Mannose-6-phosphate isomerase from Actinomycetes, a member of the cupin superfamily, presents a site where charged side chains, exposed backbone and nonpolar patches lie side by side. A binder has to cover the greasy parts without stripping water from polar groups that it cannot pair with.

Target sequence: MAYYFPGADGVERSFSGVTIRNLIAGPERTVSVAAVNLDGVHPPSISKLSDRAYYIIHGEVEVTVGSETFVASSGDAVFVPKTTRHSLVGKAEYVVVNVPPFDPSAEEAAD

Starting binder, a helical miniprotein of 70 residues: GREEEKKAAQEAFAILKAEEDKAKAKYEKDMKAAKGKANKQSVYVDFNMLMYKLTNEMAELKKKIRILSQ

A model of the two together, with the target as the first chain:
């Protein structure tokens, strides 16, 4: 089992204004970690599986979780419970942690 | 040998990169054509599952190439 995940080994995937690099991934672990650059809109979505925590490294993002909206900036954290609709708008770098690990089959787009 | 193994990994990466580019183009086309929430959701889910798989496999190949380059 690997313990060290160099950022340079990550491969980016993008949609909308979101660019994601998975660092710790796969169902064999208890947690997943990805690095994200956002420039624009992360569309509303729901994870049916994972609680999600965001930690903002740089920049500013308006985050909506359920019916609440707030502005997160460098050093801030945001918690999104599973089954809770959320979206992000802004220009920021952040880390996202999923518990249990991110599973794309559990992701739903939301209006 | 090491160099042959590295070349094979680089070629595999290029193949996956081409598949990634094709998947992005297909997604844009399918989302524009999709009618109704259910069809758009299906296109979204299929795309994200494929992209997750491809980029994780590409990352494993990048790691292999890095190690073989040391």
């Amino acid at each position: 089992m690997a313990y060290y995940f160099p950022g340079a080994d990550g491969v980016e995937r993008s949609f909308s204004g979101v660019t994601i690099r998975n660092l710790i991934a796969g169902p064999e672990r208890t947690v997943s970690v990805a690095a994200v650059n956002l420039d624009g809109v992360h569309p509303p979505s729901i994870s049916k599986l994972s609680d999600r925590a965001y930690y903002i490294i740089h920049g500013e993002v308006e985050v909506t979780v359920g019916s609440e909206t707030f502005v997160a900036s460098s050093g801030d954290a945001v918690f999104v419970p599973k089954t809770t609709r959320h979206s992000l708008v802004g220009k920021a770098e952040y880390v996202v942690v999923n518990v249990p690990p991110f599973d794309p089959s559990a992701e739903e787009a939301a209006d | 040998g090491r160099e042959e193994e590295k070349k094979a990994a680089q070629e595999a990466f290029a193949i996956l990169k081409a598949e990634e580019d094709k998947a992005k183009a297909k997604y844009e086309k399918d989302m524009k054509a999709a009618k109704g929430k259910a069809n758009k959701q299906s296109v979204y889910v299929d795309f994200n599952m494929l992209m997750y798989k491809l980029t994780n496999e590409m990352a494993e190949l990048k790691k292999k190439i890095r190690i073989l380059s040391q």

All structures and effects described here come from computation, not from experiment. At the start, the binder's second helix runs from target Asp111, past Phe102, Pro104 and Arg13, to the target loop holding Asp9 and Val11. Each mutant is made from the baseline, the best design so far, and compared with it.

As a result of V45K and K62R, predicted affinity is gained. Binder Val45 only grazes target Glu107, whereas Lys45 lies against target Ser105 and hydrogen-bonds to its backbone. Binder Arg62 keeps the lysine's contacts with target Asp9 and Gly10 but drops the bond to Ala8. The longer, polar side chain at 45 plausibly helps, though neither replacement is tested alone. Both enter the baseline.

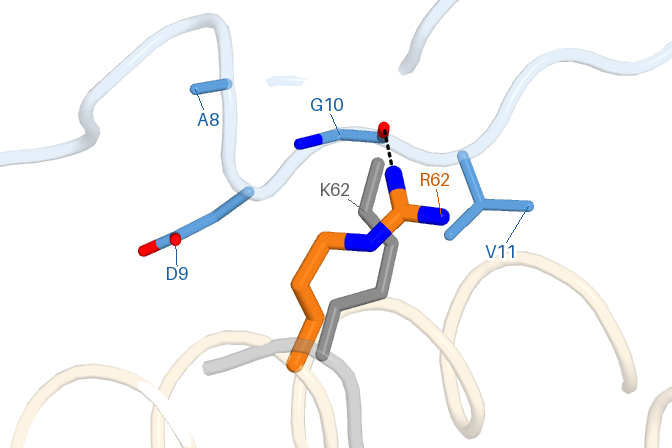
K62R beside target Ala8 to Val11, with the old side chain gray, the new one orange and target residues blue. Each close-up shows one of several predicted models, with close polar atoms joined by dashes; the description keeps to bonds found in a majority of the models.

Against the baseline, T55R with R62H is predicted to make a far poorer binder. Binder Thr55 rests on target Val11 and Arg13, and binder Arg62 on target Asp9, but the mutant cannot be placed reliably. An arginine at 55 might crowd or repel Arg13.

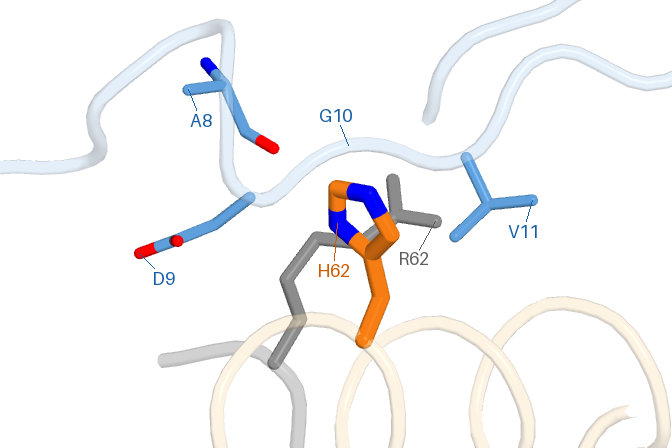
R62H beside target Ala8, Asp9, Gly10 and Val11.

The M51S mutant outperforms the baseline in prediction and takes its place. Binder Met51 leans on target Arg13, which serine hardly reaches. Elsewhere, binder Asn48 and Lys24 gain hydrogen bonds to target Arg13 and Ser14, respectively, and binder Lys63 meets target Asp9. A smaller side chain may let its polar neighbours approach.

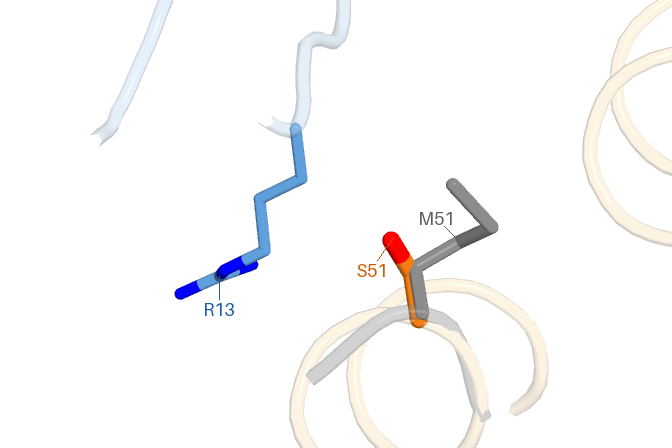
M51S next to target Arg13.

Think of M49I with R62K as neutral for predicted binding, so the baseline stays. Binder Ile49 covers target Pro104 and Ser105 as methionine does, and Lys62 regains the bond to the target's Ala8 backbone. Each replacement preserves the side chain's character, which probably explains the tie.

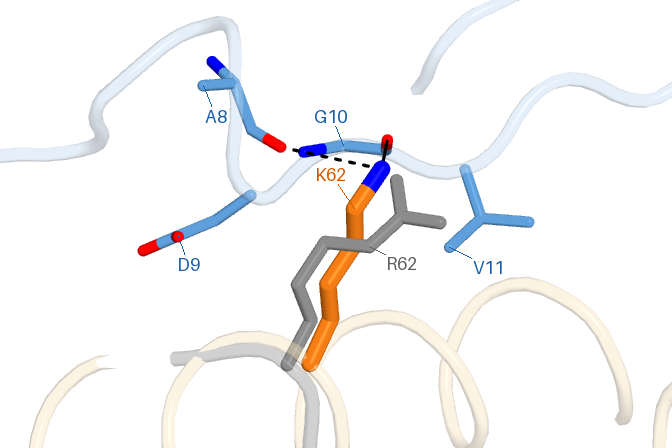
R62K at the target stretch from Ala8 to Val11.

Predicted affinity after F47Y is essentially unchanged, and the replacement is not kept. Either ring only skims target Ser14, so the added hydroxyl appears to find no partner here.

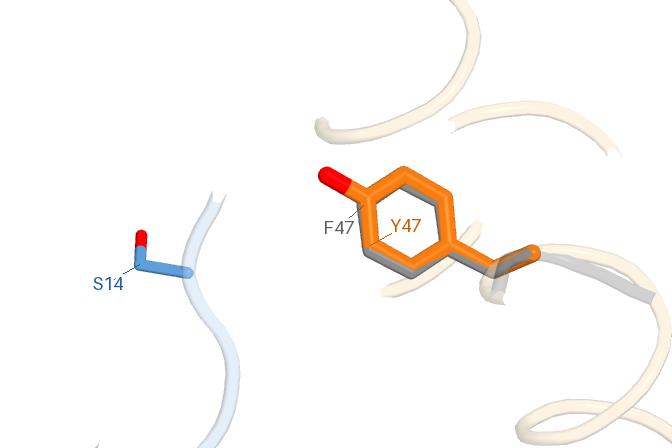
F47Y near target Ser14.

As a result of A59L and R66Q, much predicted affinity is lost. Binder Leu59 presses on target Asp9 and Val11, which alanine merely brushes, while Gln66 gives up the arginine's salt bridge to Asp9. Crowding, the missing charge pair or both could be responsible.

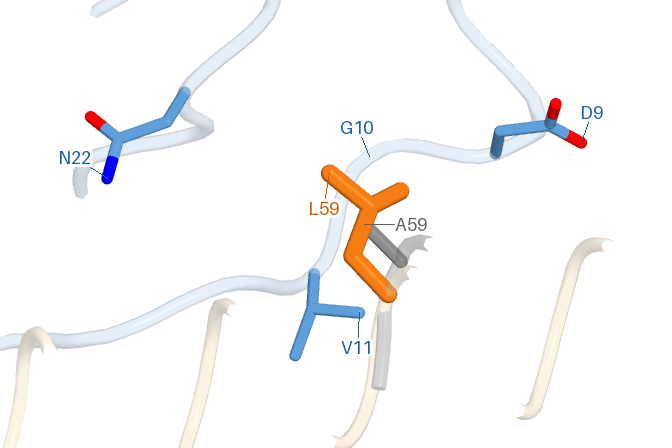
A59L among target Asp9, Gly10, Val11 and Asn22.

Against the baseline, Q41L is predicted to leave binding about the same. Binder Gln41 sits at the fringe of target Glu108 and Ala109, and leucine settles onto Ala109. That small nonpolar patch seems to offer little, and glutamine stays.

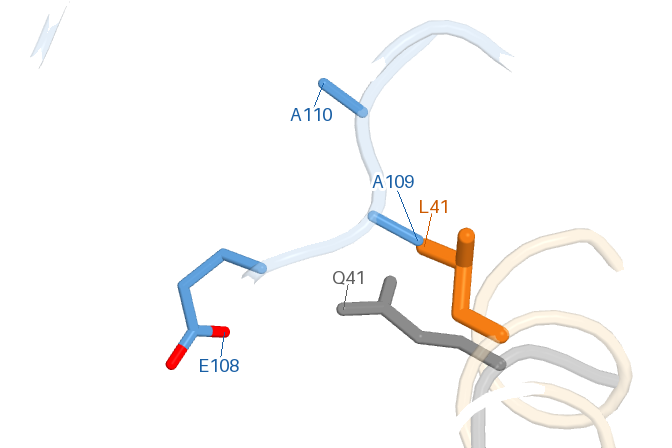
Q41L alongside target Glu108, Ala109 and Ala110.

The S51E and Y52K mutant falls far below the baseline in prediction, with no trustworthy bound structure. It removes the ring of binder Tyr52, which contacts target Arg13, Asn22, Phe102 and Pro104. Lysine is unlikely to cover that broad surface, though the glutamate replacing small Ser51 may also contribute.

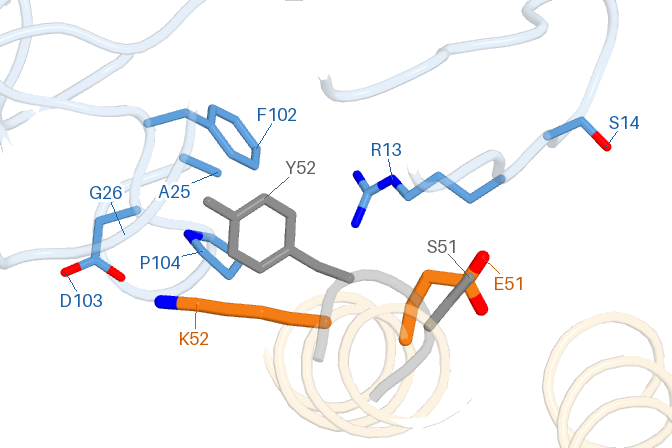
Y52K and S51E with target residues including Arg13, Phe102 and Pro104.

Think of K37Y as making no real difference to modelled binding. Binder Lys37 scarcely reaches target Asp111 in this baseline, while tyrosine lies along target Ala109 to Asp111 and bonds to the Ala109 backbone. The added contacts do not explain the tie, and lysine remains.

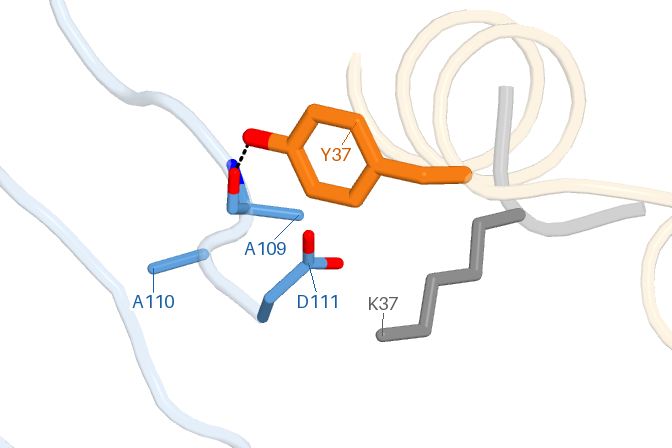
K37Y by target Ala109, Ala110 and Asp111.

Predicted affinity after Y52I and K63E is sharply reduced, and no dependable complex emerges. Isoleucine lacks the flat face that binder Tyr52 offers target Phe102 and Pro104. Glutamate also puts a negative charge where binder Lys63 touches target Asp9, so either replacement could be at fault.

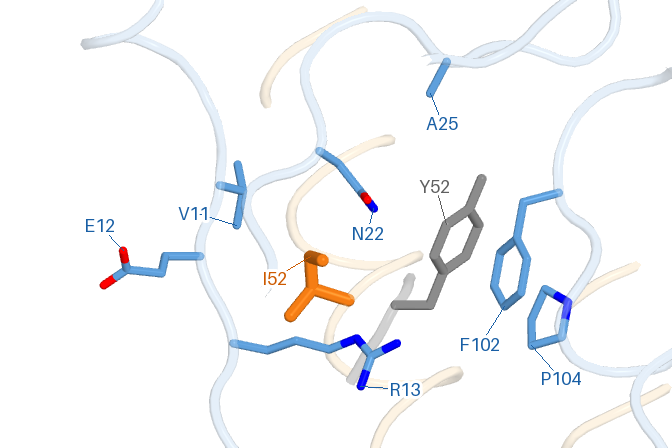
Y52I amid target residues including Arg13, Asn22, Phe102 and Pro104.

As a result of Q41K and Y44W, computed affinity rises, and both join the baseline. Unlike the loosely engaged glutamine, binder Lys41 covers target Ala109 and Ala110 and forms a salt bridge with Asp111. Binder Trp44 keeps the tyrosine's contact with target Phe15 and extends over Glu107 to Ala109, while binder Lys45 now pairs with target Glu108. A wider ring and added positive charge appear to suit this acidic stretch.

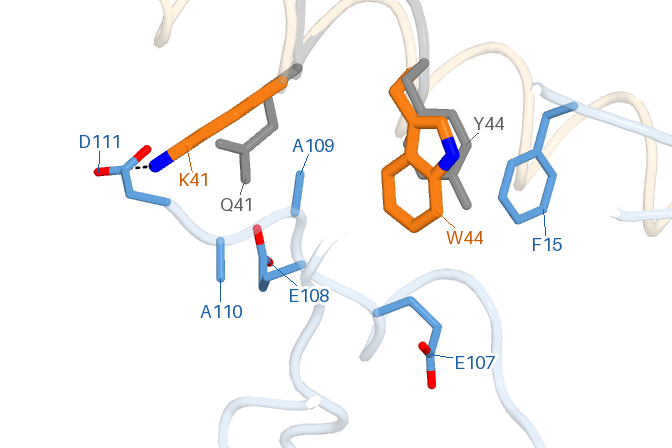
Y44W and Q41K with target Phe15 and Glu107 to Asp111.

Against the baseline, N48R with Y52L is expected to bind far more weakly. Binder position 48 trades a hydrogen bond to target Arg13 for contact with Phe15 and a salt bridge to Glu107. Binder Leu52 misses target Asn22, which tyrosine reaches, and binder Lys45 loses target Glu108. A new salt bridge can thus come with losses nearby.

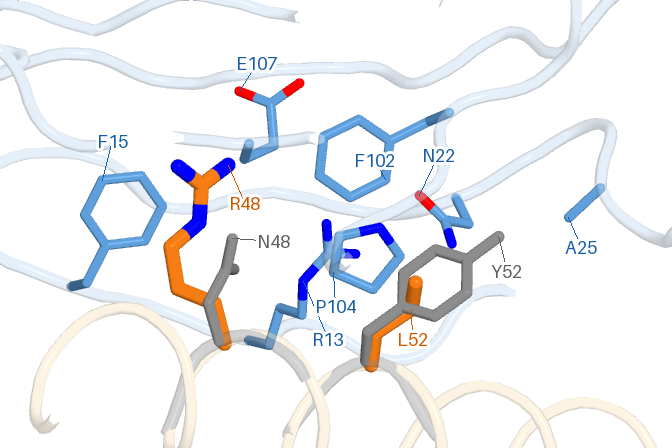
Y52L and N48R with target residues including Arg13, Asn22 and Glu107.

The K41Q and N48L mutant matches the baseline in prediction and is set aside. Binder Gln41 forfeits the salt bridge to target Asp111, while Leu48 exchanges the bond to target Arg13 for packing against Phe102, Pro104 and Glu107. New nonpolar contact may offset the polar losses.

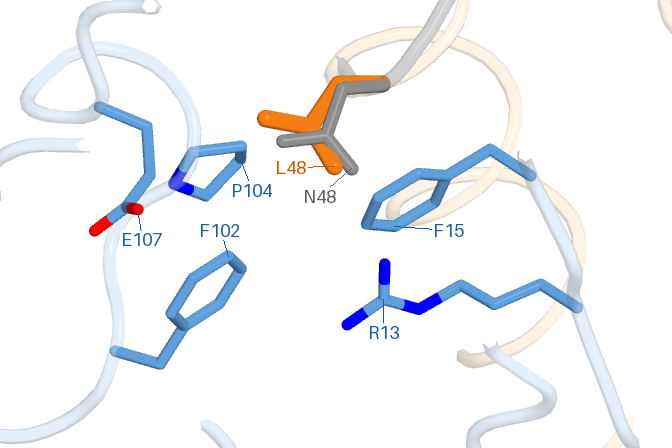
N48L among target Arg13, Phe15, Phe102, Pro104 and Glu107.

Think of W44Y with R62K as a downgrade to predicted binding. Binder Tyr44 holds target Phe15 and Ala109 but not Glu107 or Glu108, and binder Lys41 loses its salt bridge. Lys62 still bonds to the target backbone and was tolerated earlier, so the smaller ring is the likelier cause.

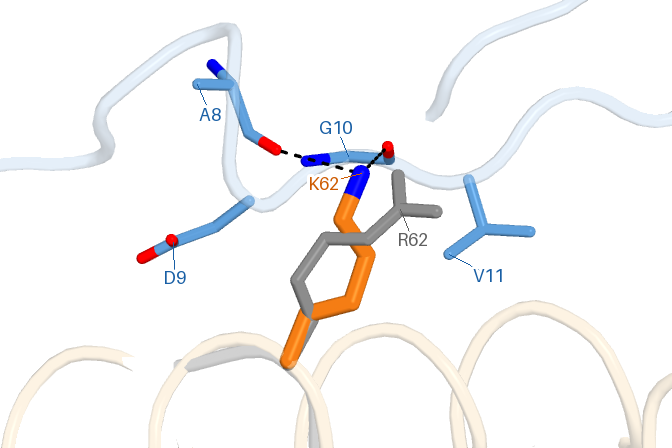
R62K facing target Ala8, Asp9, Gly10 and Val11.

Predicted affinity after F47W and Y52F is about level, so neither is kept. Binder Trp47 adds a bond to the backbone of target Ser14, and Phe52 covers the same target residues as tyrosine. This suggests that the ring at 52 matters more than its hydroxyl.

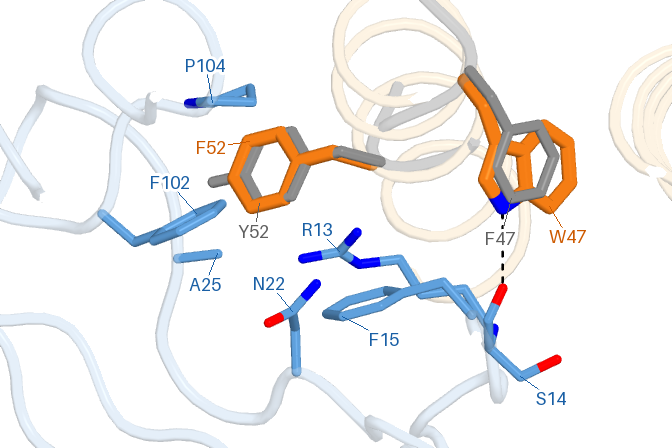
Y52F and F47W with target residues including Arg13, Ser14, Phe102 and Pro104.

As a result of T55L and A59I, modelled affinity drops steeply. Binder Leu55 adds target Glu12 to the threonine's contacts, and Ile59 presses on target Gly10, Val11 and Asn22. Meanwhile, binder Lys24 and Tyr27 lose target Ser14 and Phe15. Extra bulk may wedge the partners apart.

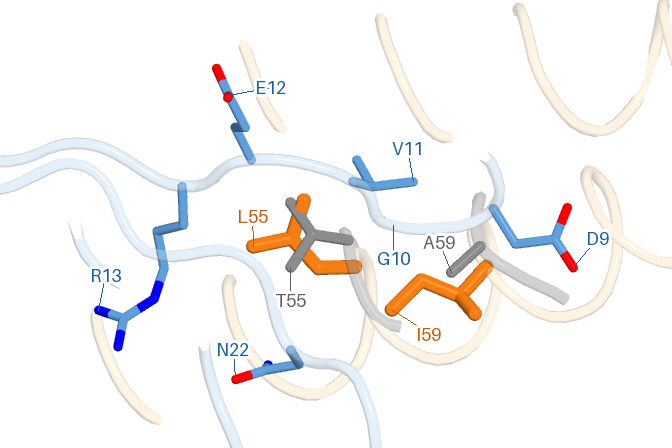
T55L and A59I against target Asp9 to Arg13 and Asn22.

Against the baseline, F13L with A59E is predicted to give a much poorer binder, whose placement is uncertain. Binder Phe13, on the first helix, normally rests on target Val11. Losing that ring may hurt, as may putting glutamate where binder Ala59 lies close to target Asp9.

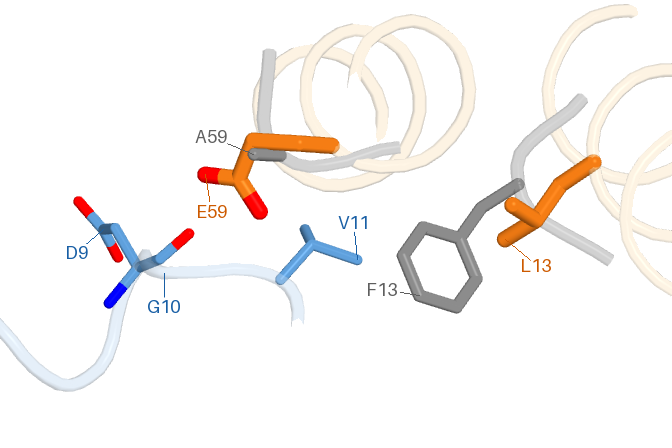
A59E and F13L near target Asp9, Gly10 and Val11.

The E20Y and F47Y mutant outperforms the baseline in prediction, and both replacements are kept. Binder Glu20, on the first helix, has no steady target contact, whereas Tyr20 lies on target Arg13. Both new tyrosines hydrogen-bond to the backbone of target Ser14. F47Y alone was neutral in an earlier baseline, so the gain probably comes from Tyr20 or from the pair cooperating.

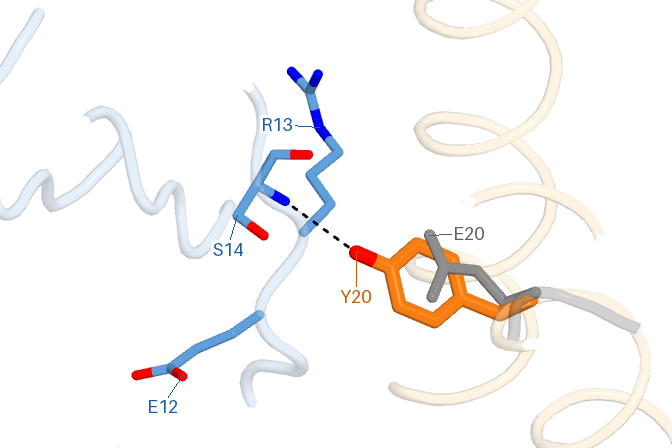
E20Y beside target Glu12, Arg13 and Ser14.

This mutant is the best design overall and is predicted to bind far better than the start. It carries E20Y, Q41K, Y44W, V45K, F47Y, M51S and K62R.

Final sequence: GREEEKKAAQEAFAILKAEYDKAKAKYEKDMKAAKGKANKKSVWKDYNMLSYKLTNEMAELRKKIRILSQ

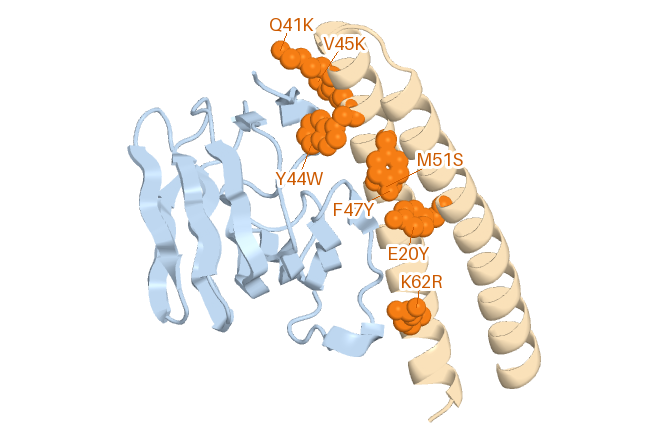
The final complex, with the target pale blue, the binder pale orange and side chains that differ from the start as orange spheres.

The predictions favor a binder with an aromatic centre and positively charged ends. Binder position 52 suits tyrosine or phenylalanine against target Arg13, Asn22, Phe102 and Pro104, and position 44 suits tryptophan across target Phe15 and Glu107 to Ala109. Binder tyrosines at 20 and 47 supply hydrogen bonds to the target's Ser14 backbone, while serine is preferred over methionine at 51. At one end, binder Lys41 and Lys45 pair with target Asp111 and Glu108, although position 41 tolerates other side chains. At the other, binder Arg66 and either arginine or lysine at 62 meet target Asp9.

The changes to avoid are inferred from paired replacements, so each carries some doubt. The predictions disfavor losing the ring at binder position 52, enlarging Thr55 or Ala59, and removing positive charge or adding negative charge near target Asp9.